The target was a DUF4913 domain-containing protein from Actinomycetaceae.

Target sequence: MSEEVDTPGLYYPTVDVFVRDFLVRIYERALPKGRMTWCPQWWKHDEAVYRLQALWLAWEHMRVHDGPLAAAQWLVSYADPIMAVLLDNDGPFKGCSVEGGHRDLRPHPDGELPCEPAAPDIIQPRE

Starting minibinder: SYLEKKIKKIESFIELVKQVLRNYKKMLKEVGDGEYKYFLKTAIRKLKIMIKELENQVKELKQ

Predicted complex (target, then binder):
């Protein structure tokens, strides 16, 4: 940390700090085997990085812009649904656990869903 | 109007995400090899996807 992260208007300077210092402290879950799981090295899962960055940035934006009910709305509208997807035993953390740590079970080279190109494009791509 | 307010809210959020992207790129230049560098590369890639999708939403709403 030779240089400070200078992020004016952000309460948490990075998503990993947001997760470490806030998000995991507000979810009390027993993580029943076969139903829910968590990966302690969540950042090794690209889907989790995307979802938790979106969640963190929504929290930061709403805290400034959305008035006195922002925390409740954020929790119900964004945090709970996103965390339900992540904690689902068949979600992106499948094979990982608090006890066993991160297990790389990616079924595809980059962990992404495979996509074969469709027929020549009738729908114009947006760029 | 409601549509104009929605567009401005999304544009404000895009600017926040772009600021985070710049900060992560700055940190990436200074961090040594290791897990945090890997994390930053992943985070940067996902922020770029997020920005592109948000900009597309704004473009569609302006039509």
């Amino acid at each position: 940390m030779s240089e400070e992260v200078d992020t004016p208007g952000l309460y948490y300077p990075t998503v990993d700090v947001f997760v470490r210092d806030f998000l995991v402290r507000i979810y009390e879950r027993a993580l029943p085997k076969g139903r829910m799981t968590w990966c302690p090295q969540w950042w090794k899962h690209d889907e989790a990085v995307y979802r938790l960055q979106a969640l963190w940035l929504a929290w930061e934006h709403m805290r400034v812009h959305d008035g006195p009910l922002a925390a409740a709305q954020w929790l119900v509208s964004y945090a709970d649904p996103i965390m339900a997807v992540l904690l689902d035993n068949d979600g992106p953390f499948k094979g990982c656990s608090v006890e066993g740590g991160h297990r790389d079970l990616r079924p595809h080279p980059d962990g992404e869903l495979p996509c074969e190109p469709a027929a020549p494009d009738i729908i114009q791509p947006r760029e | 109007s409601y549509l104009e307010k929605k567009i401005k809210k999304i544009e404000s959020f895009i600017e926040l995400v772009k600021q985070v992207l710049r900060n992560y790129k700055k940190m990436l230049k200074e961090v040594g090899d290791g897990e945090y560098k890997y994390f930053l590369k992943t985070a940067i890639r996902k922020l770029k996807i997020m920005i592109k999708e948000l900009e597309n939403q704004v473009k569609e709403l302006k039509q």

All structures here were predicted, and every binding outcome was computed from them rather than measured.

## Round 1: positions 19, 23 and 43

The binder received glutamate in place of Gln19, leucine in place of Asn23 and leucine in place of Ala43. Gln19 had grazed target Asp6, Asn23 had rested on target Thr7, and the Ala43 backbone had hydrogen-bonded to target Gln53. Predicted affinity fell, so the starting design remained the baseline. No reliable bound arrangement emerged, and the loss could not be pinned on one edit.

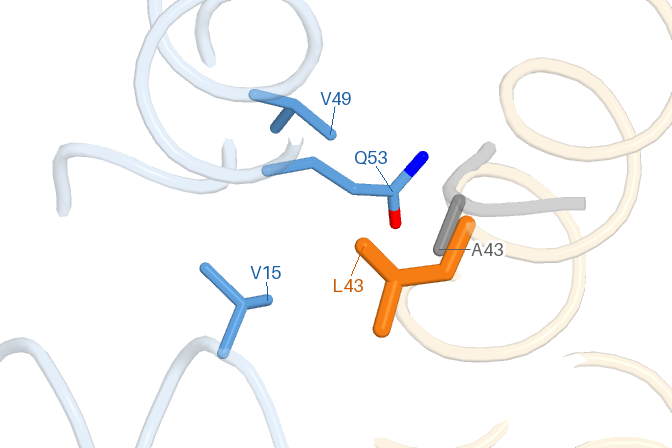
Leucine (orange) in place of binder Ala43 (gray), with target Val15, Val49 and Gln53 in blue. Here and below, any dashes link polar atoms that lie close in one sampled model; the text follows the consensus of the predictions, so the two can differ.

## Round 2: position 23

Leucine in place of Asn23 was tried alone, removing the amide beside target Thr7. The modelled interaction got weaker, and the edit was dropped. The binder's placement was too uncertain for contacts to explain why.

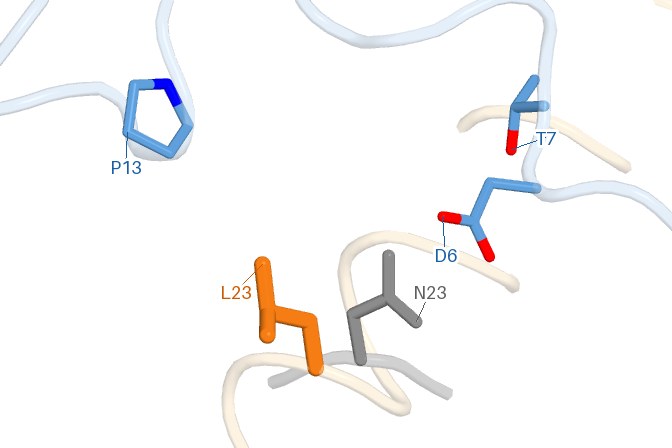
Leucine in place of binder Asn23, with target Asp6, Thr7 and Pro13.

## Round 3: position 26

Arginine went in place of Lys26, which had no lasting contact with the target. Predicted affinity hardly moved, and the baseline stood. The arginine reached target Val5, and binder Lys46 gained a salt bridge to target Asp46, but apparently these added little.

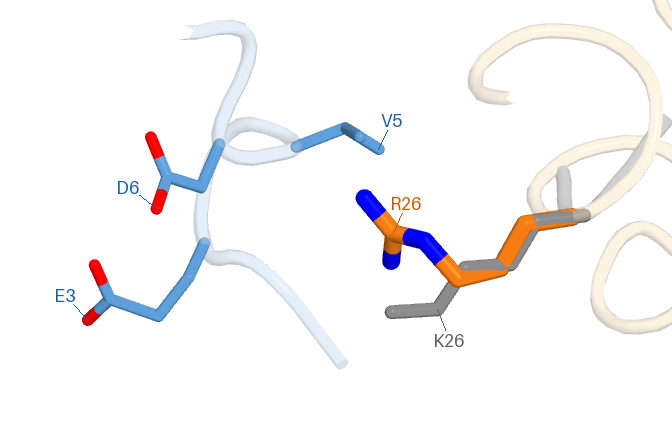
Arginine in place of binder Lys26, with target Glu3, Val5 and Asp6.

## Round 4: position 39

Histidine in place of Phe39 changed a ring that had lain against target Val15, Asp16 and Trp43. This was predicted to impair binding and was not kept. The variant had no dependable pose, though a smaller, more polar ring would plausibly suit the valine and tryptophan less well.

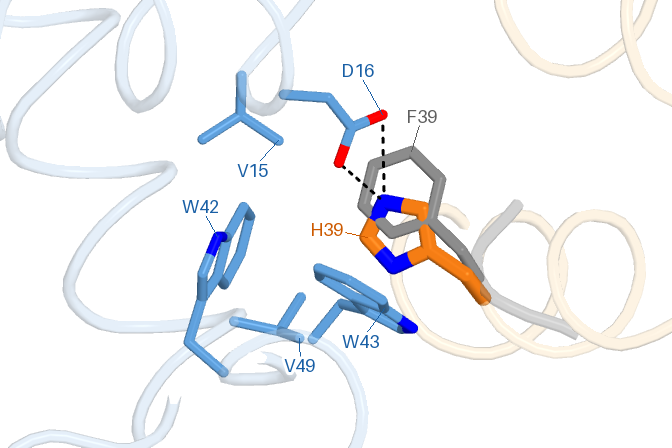
Histidine in place of binder Phe39, with target Val15, Asp16, Trp42, Trp43 and Val49.

## Round 5: position 50

Serine in place of Met50 shortened a side chain that had covered target Tyr50, Gln53 and Ala54. The modelled interaction was about as strong as before, and methionine stayed. Serine only brushed target Tyr50, and binder Asn23 left target Thr7. The methionine's packing therefore seemed dispensable in this design.

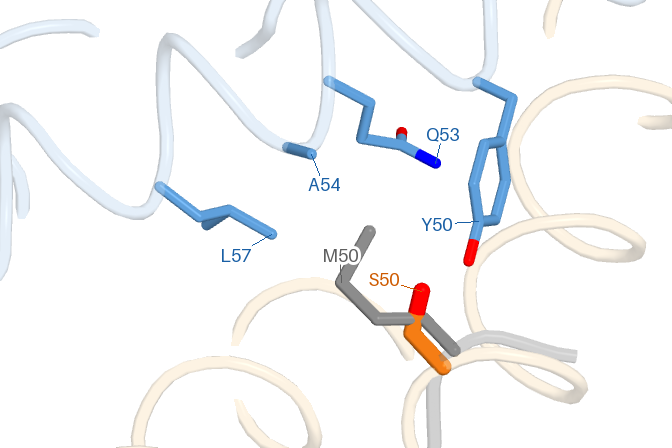
Serine in place of binder Met50, with target Tyr50, Gln53, Ala54 and Leu57.

## Round 6: positions 16, 43 and 46

This round combined phenylalanine in place of Leu16, leucine in place of Ala43 and asparagine in place of Lys46. Leu16 had touched target Leu10, Leu57 and His61, Ala43 had its backbone hydrogen bond to target Gln53, and Lys46 had lain along target Asp46 and Tyr50. Predicted affinity rose, and all three edits entered the baseline.

Phe16 kept the leucine's partners and added target Glu60. Leu43 retained the backbone bond while its side chain met target Val15 and Gln53, and Asn46 touched only target Tyr50. Binder Tyr24 and Phe39 gained target Trp56 and Trp42 respectively, while binder Val17 and Thr42 lost their packing. The larger hydrophobic side chains probably filled the interface better, although no edit was isolated.

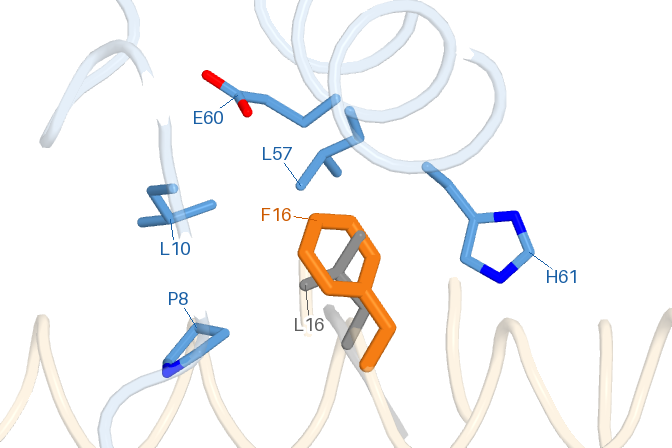
Phenylalanine in place of binder Leu16, with target Pro8, Leu10, Leu57, Glu60 and His61.

## Round 7: positions 19, 22 and 46

The edits were glutamate in place of Gln19, lysine in place of Arg22 and phenylalanine in place of Asn46. Gln19 had skimmed target Pro8, Arg22 had no regular partner, and Asn46 had touched target Tyr50. The set was expected neither to help nor to hurt, and the baseline held.

Glu19 settled against target Pro8, Lys22 stayed free, and Phe46 spread over target Asp46, Val49 and Tyr50. Binder Glu35 lost its salt bridge to target Lys44. Any benefit from the added packing may have been offset within the set.

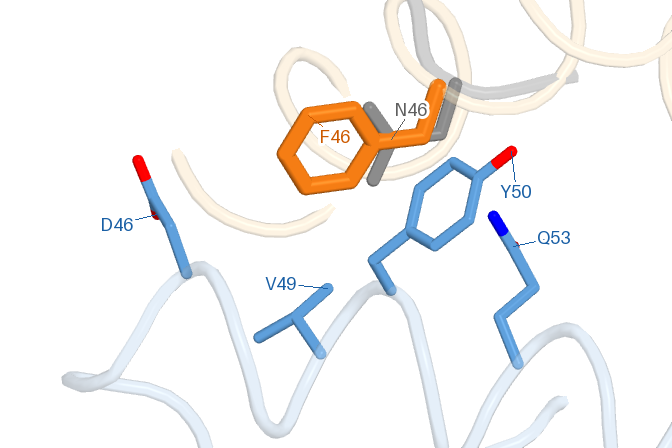
Phenylalanine in place of binder Asn46, with target Asp46, Val49, Tyr50 and Gln53.

## Round 8: positions 13, 16 and 43

Tyrosine went in place of Phe13, leucine in place of Phe16 and aspartate in place of Leu43. Both rings had sat on the patch around target Leu57 and His61, and Leu43 on target Val15 and Gln53. Predicted affinity fell sharply, and the edits were discarded.

No trustworthy complex was available to inspect. Burying a carboxylate beside target Val15 would probably be costly, but the added hydroxyl at binder position 13 or the lost ring at 16 could also have contributed.

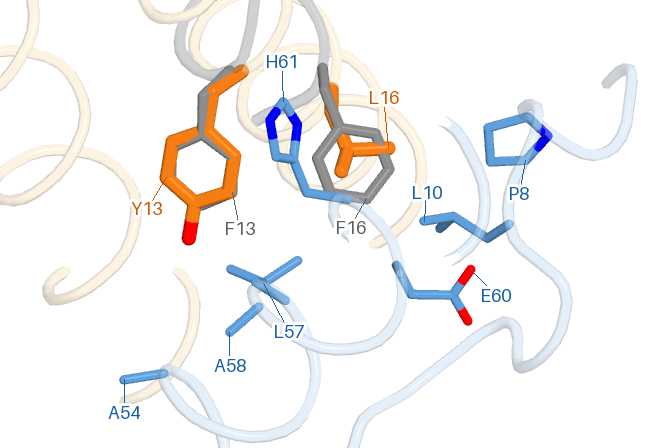
Leucine in place of binder Phe16 and tyrosine in place of binder Phe13, with target residues including Leu10, Leu57 and His61.

## Round 9: position 47

Methionine was put in place of Leu47, which had leaned on target Gln53. The edit was predicted to improve binding and joined the baseline.

Met47 itself made only glancing contact with target Gln53 and Leu57. Nearby, binder Asn46 gained a hydrogen bond to target Gln53, and binder Met50 shifted from target Leu57 onto target Tyr50 and Gln53. The salt bridge from binder Glu35 to target Lys44 disappeared. A flexible, unbranched side chain may have let its neighbours seat better.

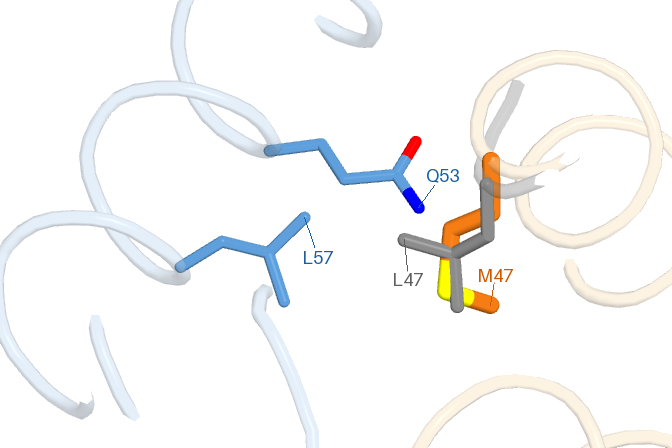
Methionine in place of binder Leu47, with target Gln53 and Leu57.

## Round 10: position 23

Leucine in place of Asn23 came up again, in a baseline where the asparagine had no consistent target contact. The modelled interaction got stronger, and the edit was carried forward.

Leu23 rested against target Pro8, whose nonpolar ring suits an aliphatic partner. The same edit had lowered predicted affinity in round 2, so its value evidently depended on context. Perhaps the intervening edits had changed how this target loop lay against the binder's first helix.

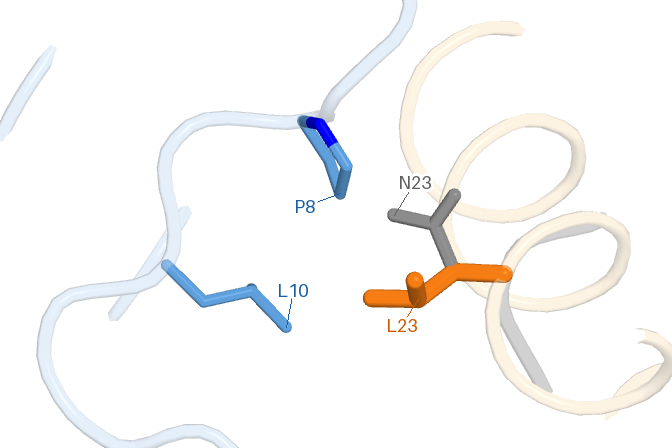
Leucine in place of binder Asn23, with target Pro8 and Leu10.

## Round 11: position 39

Valine went in place of Phe39, by then nestled among target Val15, Asp16, Trp42, Trp43 and Val49. The swap was predicted to diminish binding, so phenylalanine stayed. Val39 made no sustained contact, and binder Tyr24 lost target Thr14. Together with the histidine result, this suggested that the site needed both reach and nonpolar character.

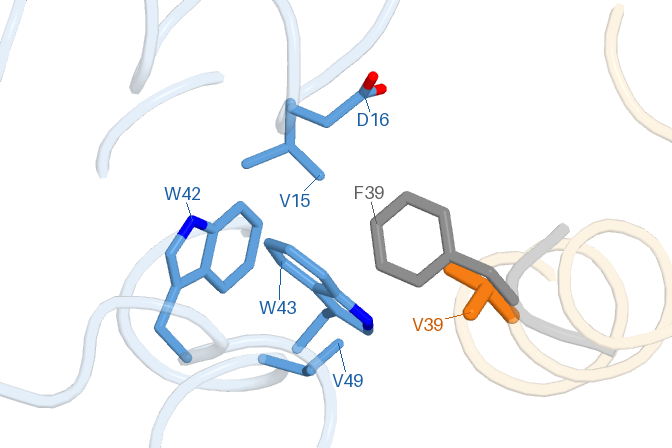
Valine in place of binder Phe39, with target Val15, Asp16, Trp42, Trp43 and Val49.

## Round 12: position 35

Arginine in place of Glu35 reversed the charge of a residue that no longer had a stable target partner. Predicted affinity stayed level, and the edit was left out. Arginine found no partner either, which probably explained the tolerance, although binder Val20 picked up target Leu10.

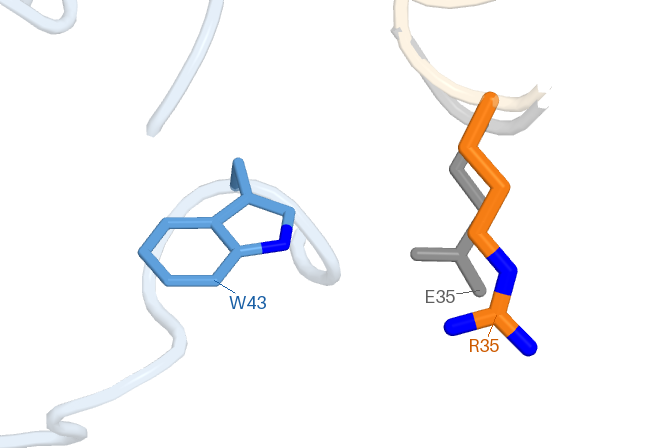
Arginine in place of binder Glu35, with target Trp43.

## Round 13: positions 13, 43 and 60

The binder took glutamine in place of Phe13, tyrosine in place of Leu43 and leucine in place of its own Glu60. Phe13 had contacted target Leu57 and His61, Leu43 had contacted target Val15 and Gln53, and the glutamate had formed a salt bridge with target Arg126. The modelled interaction got much weaker, and the baseline was retained.

Gln13 scarcely reached target His61, and the salt bridge was gone. Tyr43 kept the leucine's contacts and added target Val49, but binder Phe39 lost target Val15 and Asp16, and binder Tyr24 lost target Trp56. The tyrosine may have crowded Phe39, though any of the edits could have shared the blame.

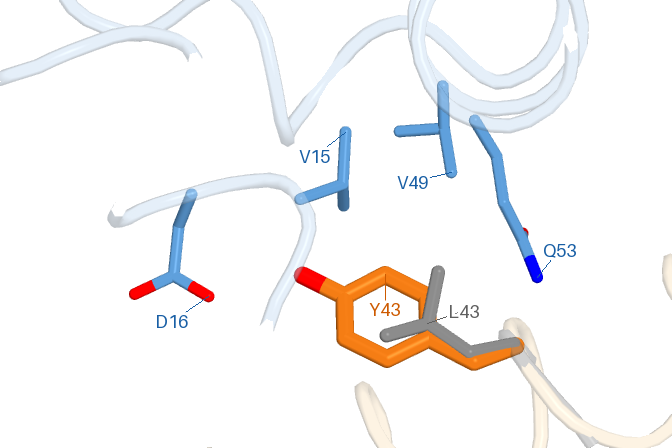
Tyrosine in place of binder Leu43, with target Val15, Asp16, Val49 and Gln53.

## Round 14: positions 16, 19 and 50

Serine in place of Phe16 came with leucine in place of Gln19 and phenylalanine in place of Met50. Phe16 had spanned target Pro8, Leu10, Leu57, Glu60 and His61. Gln19 had met target Pro8, and Met50 had covered target Tyr50, Gln53 and Ala54. Together the edits were expected to hurt badly, and none was adopted.

The binder could not be placed with confidence. Losing the ring that bridged the target's loop and helix was a likely cause, but it could not be separated from the other edits.

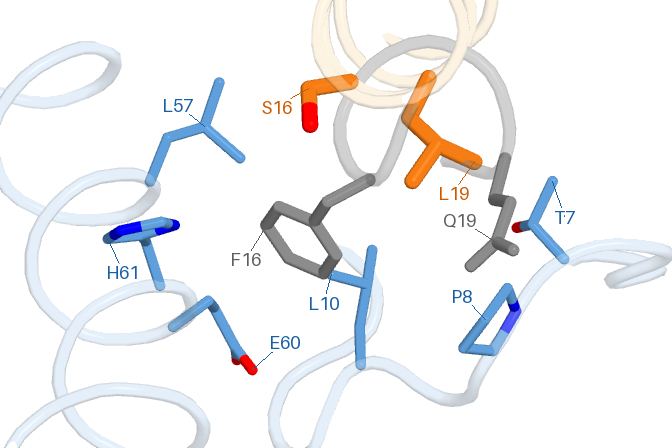
Serine in place of binder Phe16 and leucine in place of binder Gln19, with target residues including Pro8, Leu10, Leu57 and His61.

## Round 15: position 63

Asparagine went in place of Gln63, the binder's C-terminal residue, which had not engaged the target. Predicted binding was essentially unchanged, and glutamine remained. Binder Val17 regained target Leu57, but Asn63 stayed unengaged, consistent with a conservative edit outside the interface.

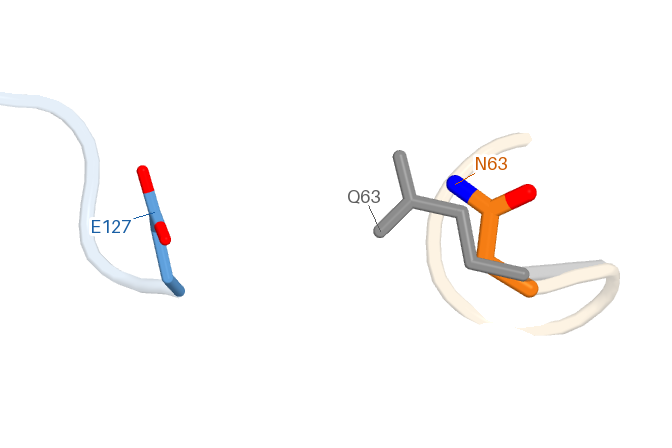
Asparagine in place of binder Gln63, with target Glu127.

## Round 16: position 46

Glutamate in place of Asn46 altered a residue that had touched target Tyr50 and hydrogen-bonded to target Gln53. Predicted affinity fell steeply, and the edit was rejected. No convincing pose resulted, but repulsion from nearby target Asp46 was a reasonable guess, since lysine, asparagine and phenylalanine had all been accommodated here.

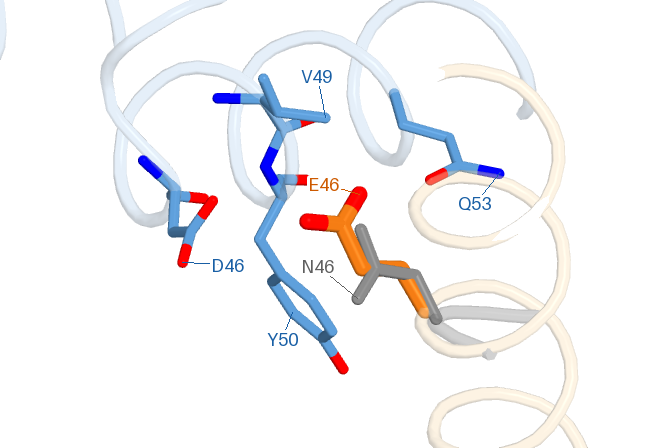
Glutamate in place of binder Asn46, overlaid on the baseline's pose, with target Asp46, Val49, Tyr50 and Gln53.

## Round 17: position 59

Arginine was tried in place of Lys59, which lacked a persistent target contact in the baseline. The modelled interaction held steady, and lysine stayed. Arginine kept the charge and likewise found no partner, so the interface presumably saw little difference.

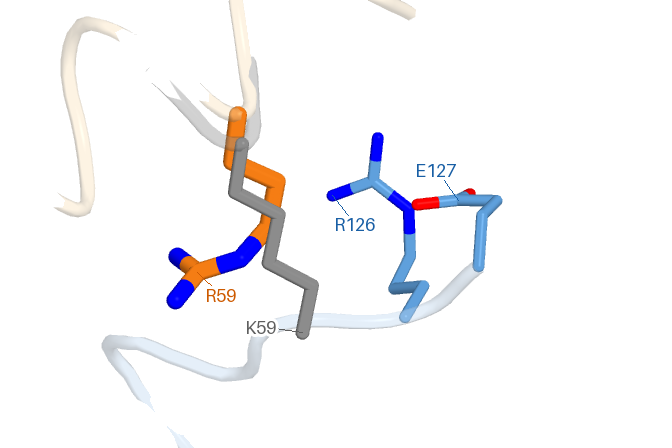
Arginine in place of binder Lys59, with target Arg126 and Glu127.

## Round 18: position 50

Arginine went in place of Met50, which had lain across target Tyr50, Gln53 and Ala54. This was predicted to impair binding severely and was set aside. The complex could not be modelled reliably. Because serine had been tolerated earlier, forcing a bulky, charged group against this uncharged patch seemed a likelier cause than losing methionine.

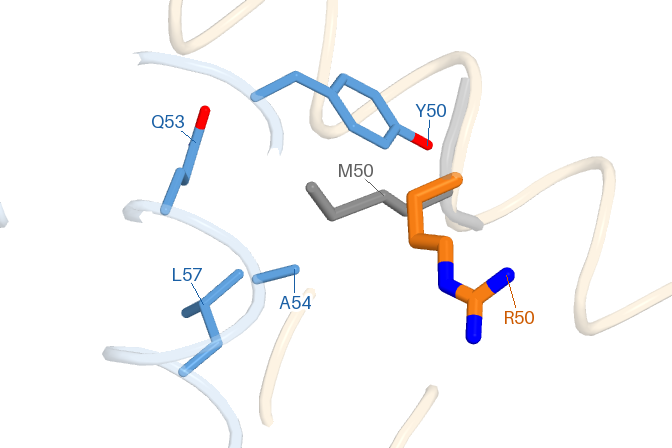
Arginine in place of binder Met50, overlaid on the baseline's pose, with target Tyr50, Gln53, Ala54 and Leu57.

## Round 19: position 35

Glycine in place of Glu35 removed a side chain with no firm hold on the target. Predicted affinity was about the same, and the baseline stood. Glycine made no regular contact, while binder Val20 again gained target Leu10. As with arginine, this position appeared to matter little.

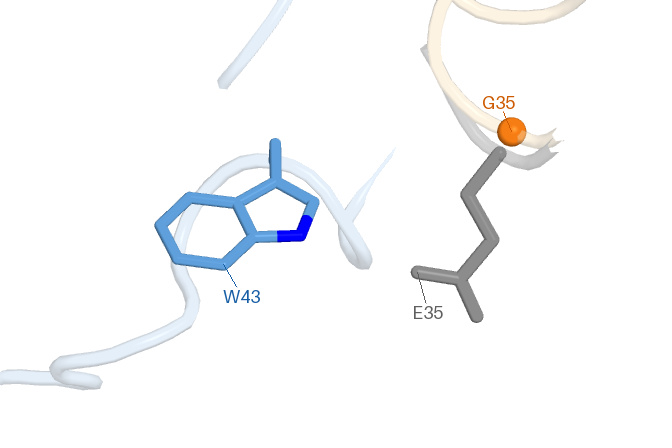
Glycine in place of binder Glu35, with target Trp43.

## What the predictions favored

The best design was the baseline set in round 10. It carried phenylalanine in place of Leu16, leucine in place of Asn23, leucine in place of Ala43, asparagine in place of Lys46 and methionine in place of Leu47. Its predicted affinity was far above that of the start, and its interface was modelled with confidence.

Final sequence: SYLEKKIKKIESFIEFVKQVLRLYKKMLKEVGDGEYKYFLKTLIRNMKIMIKELENQVKELKQ

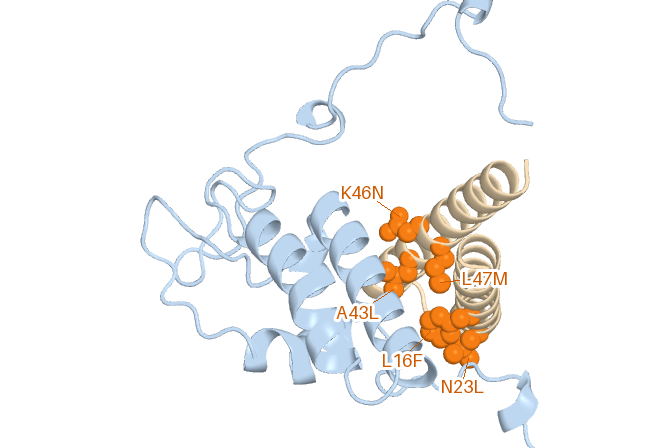
The whole final complex, with the target pale blue, the binder pale orange and the side chains that differ from the start as orange spheres.

On the binder's first helix, the predictions favored large nonpolar side chains: Phe13 and Phe16 over target Leu57 and His61, and Val20 and Tyr24 against target Trp56. Support for those came from contacts or combined edits only. Leu23 beside target Pro8 was favored as a single edit, but only after the other retained edits were present.

On the second helix, they favored phenylalanine at 39 against target Val15, Trp42 and Trp43, leucine at 43 beside target Val15, an uncharged residue such as asparagine at 46 by target Tyr50 and Gln53, and flexible methionine at 47. Binder Ser12, Tyr36 and Glu60 added polar links to target His61, Asp16 and Arg126 respectively, though none was tested alone.

The clearest things to avoid were a smaller or more polar residue at binder position 39, a negative charge at 46 and arginine at 50. Combinations that removed the ring at 13 or 16, including those with aspartate or tyrosine at 43, were also strongly disfavored. The edits tried at binder positions 26, 35, 59 and 63 left predicted binding about where it was.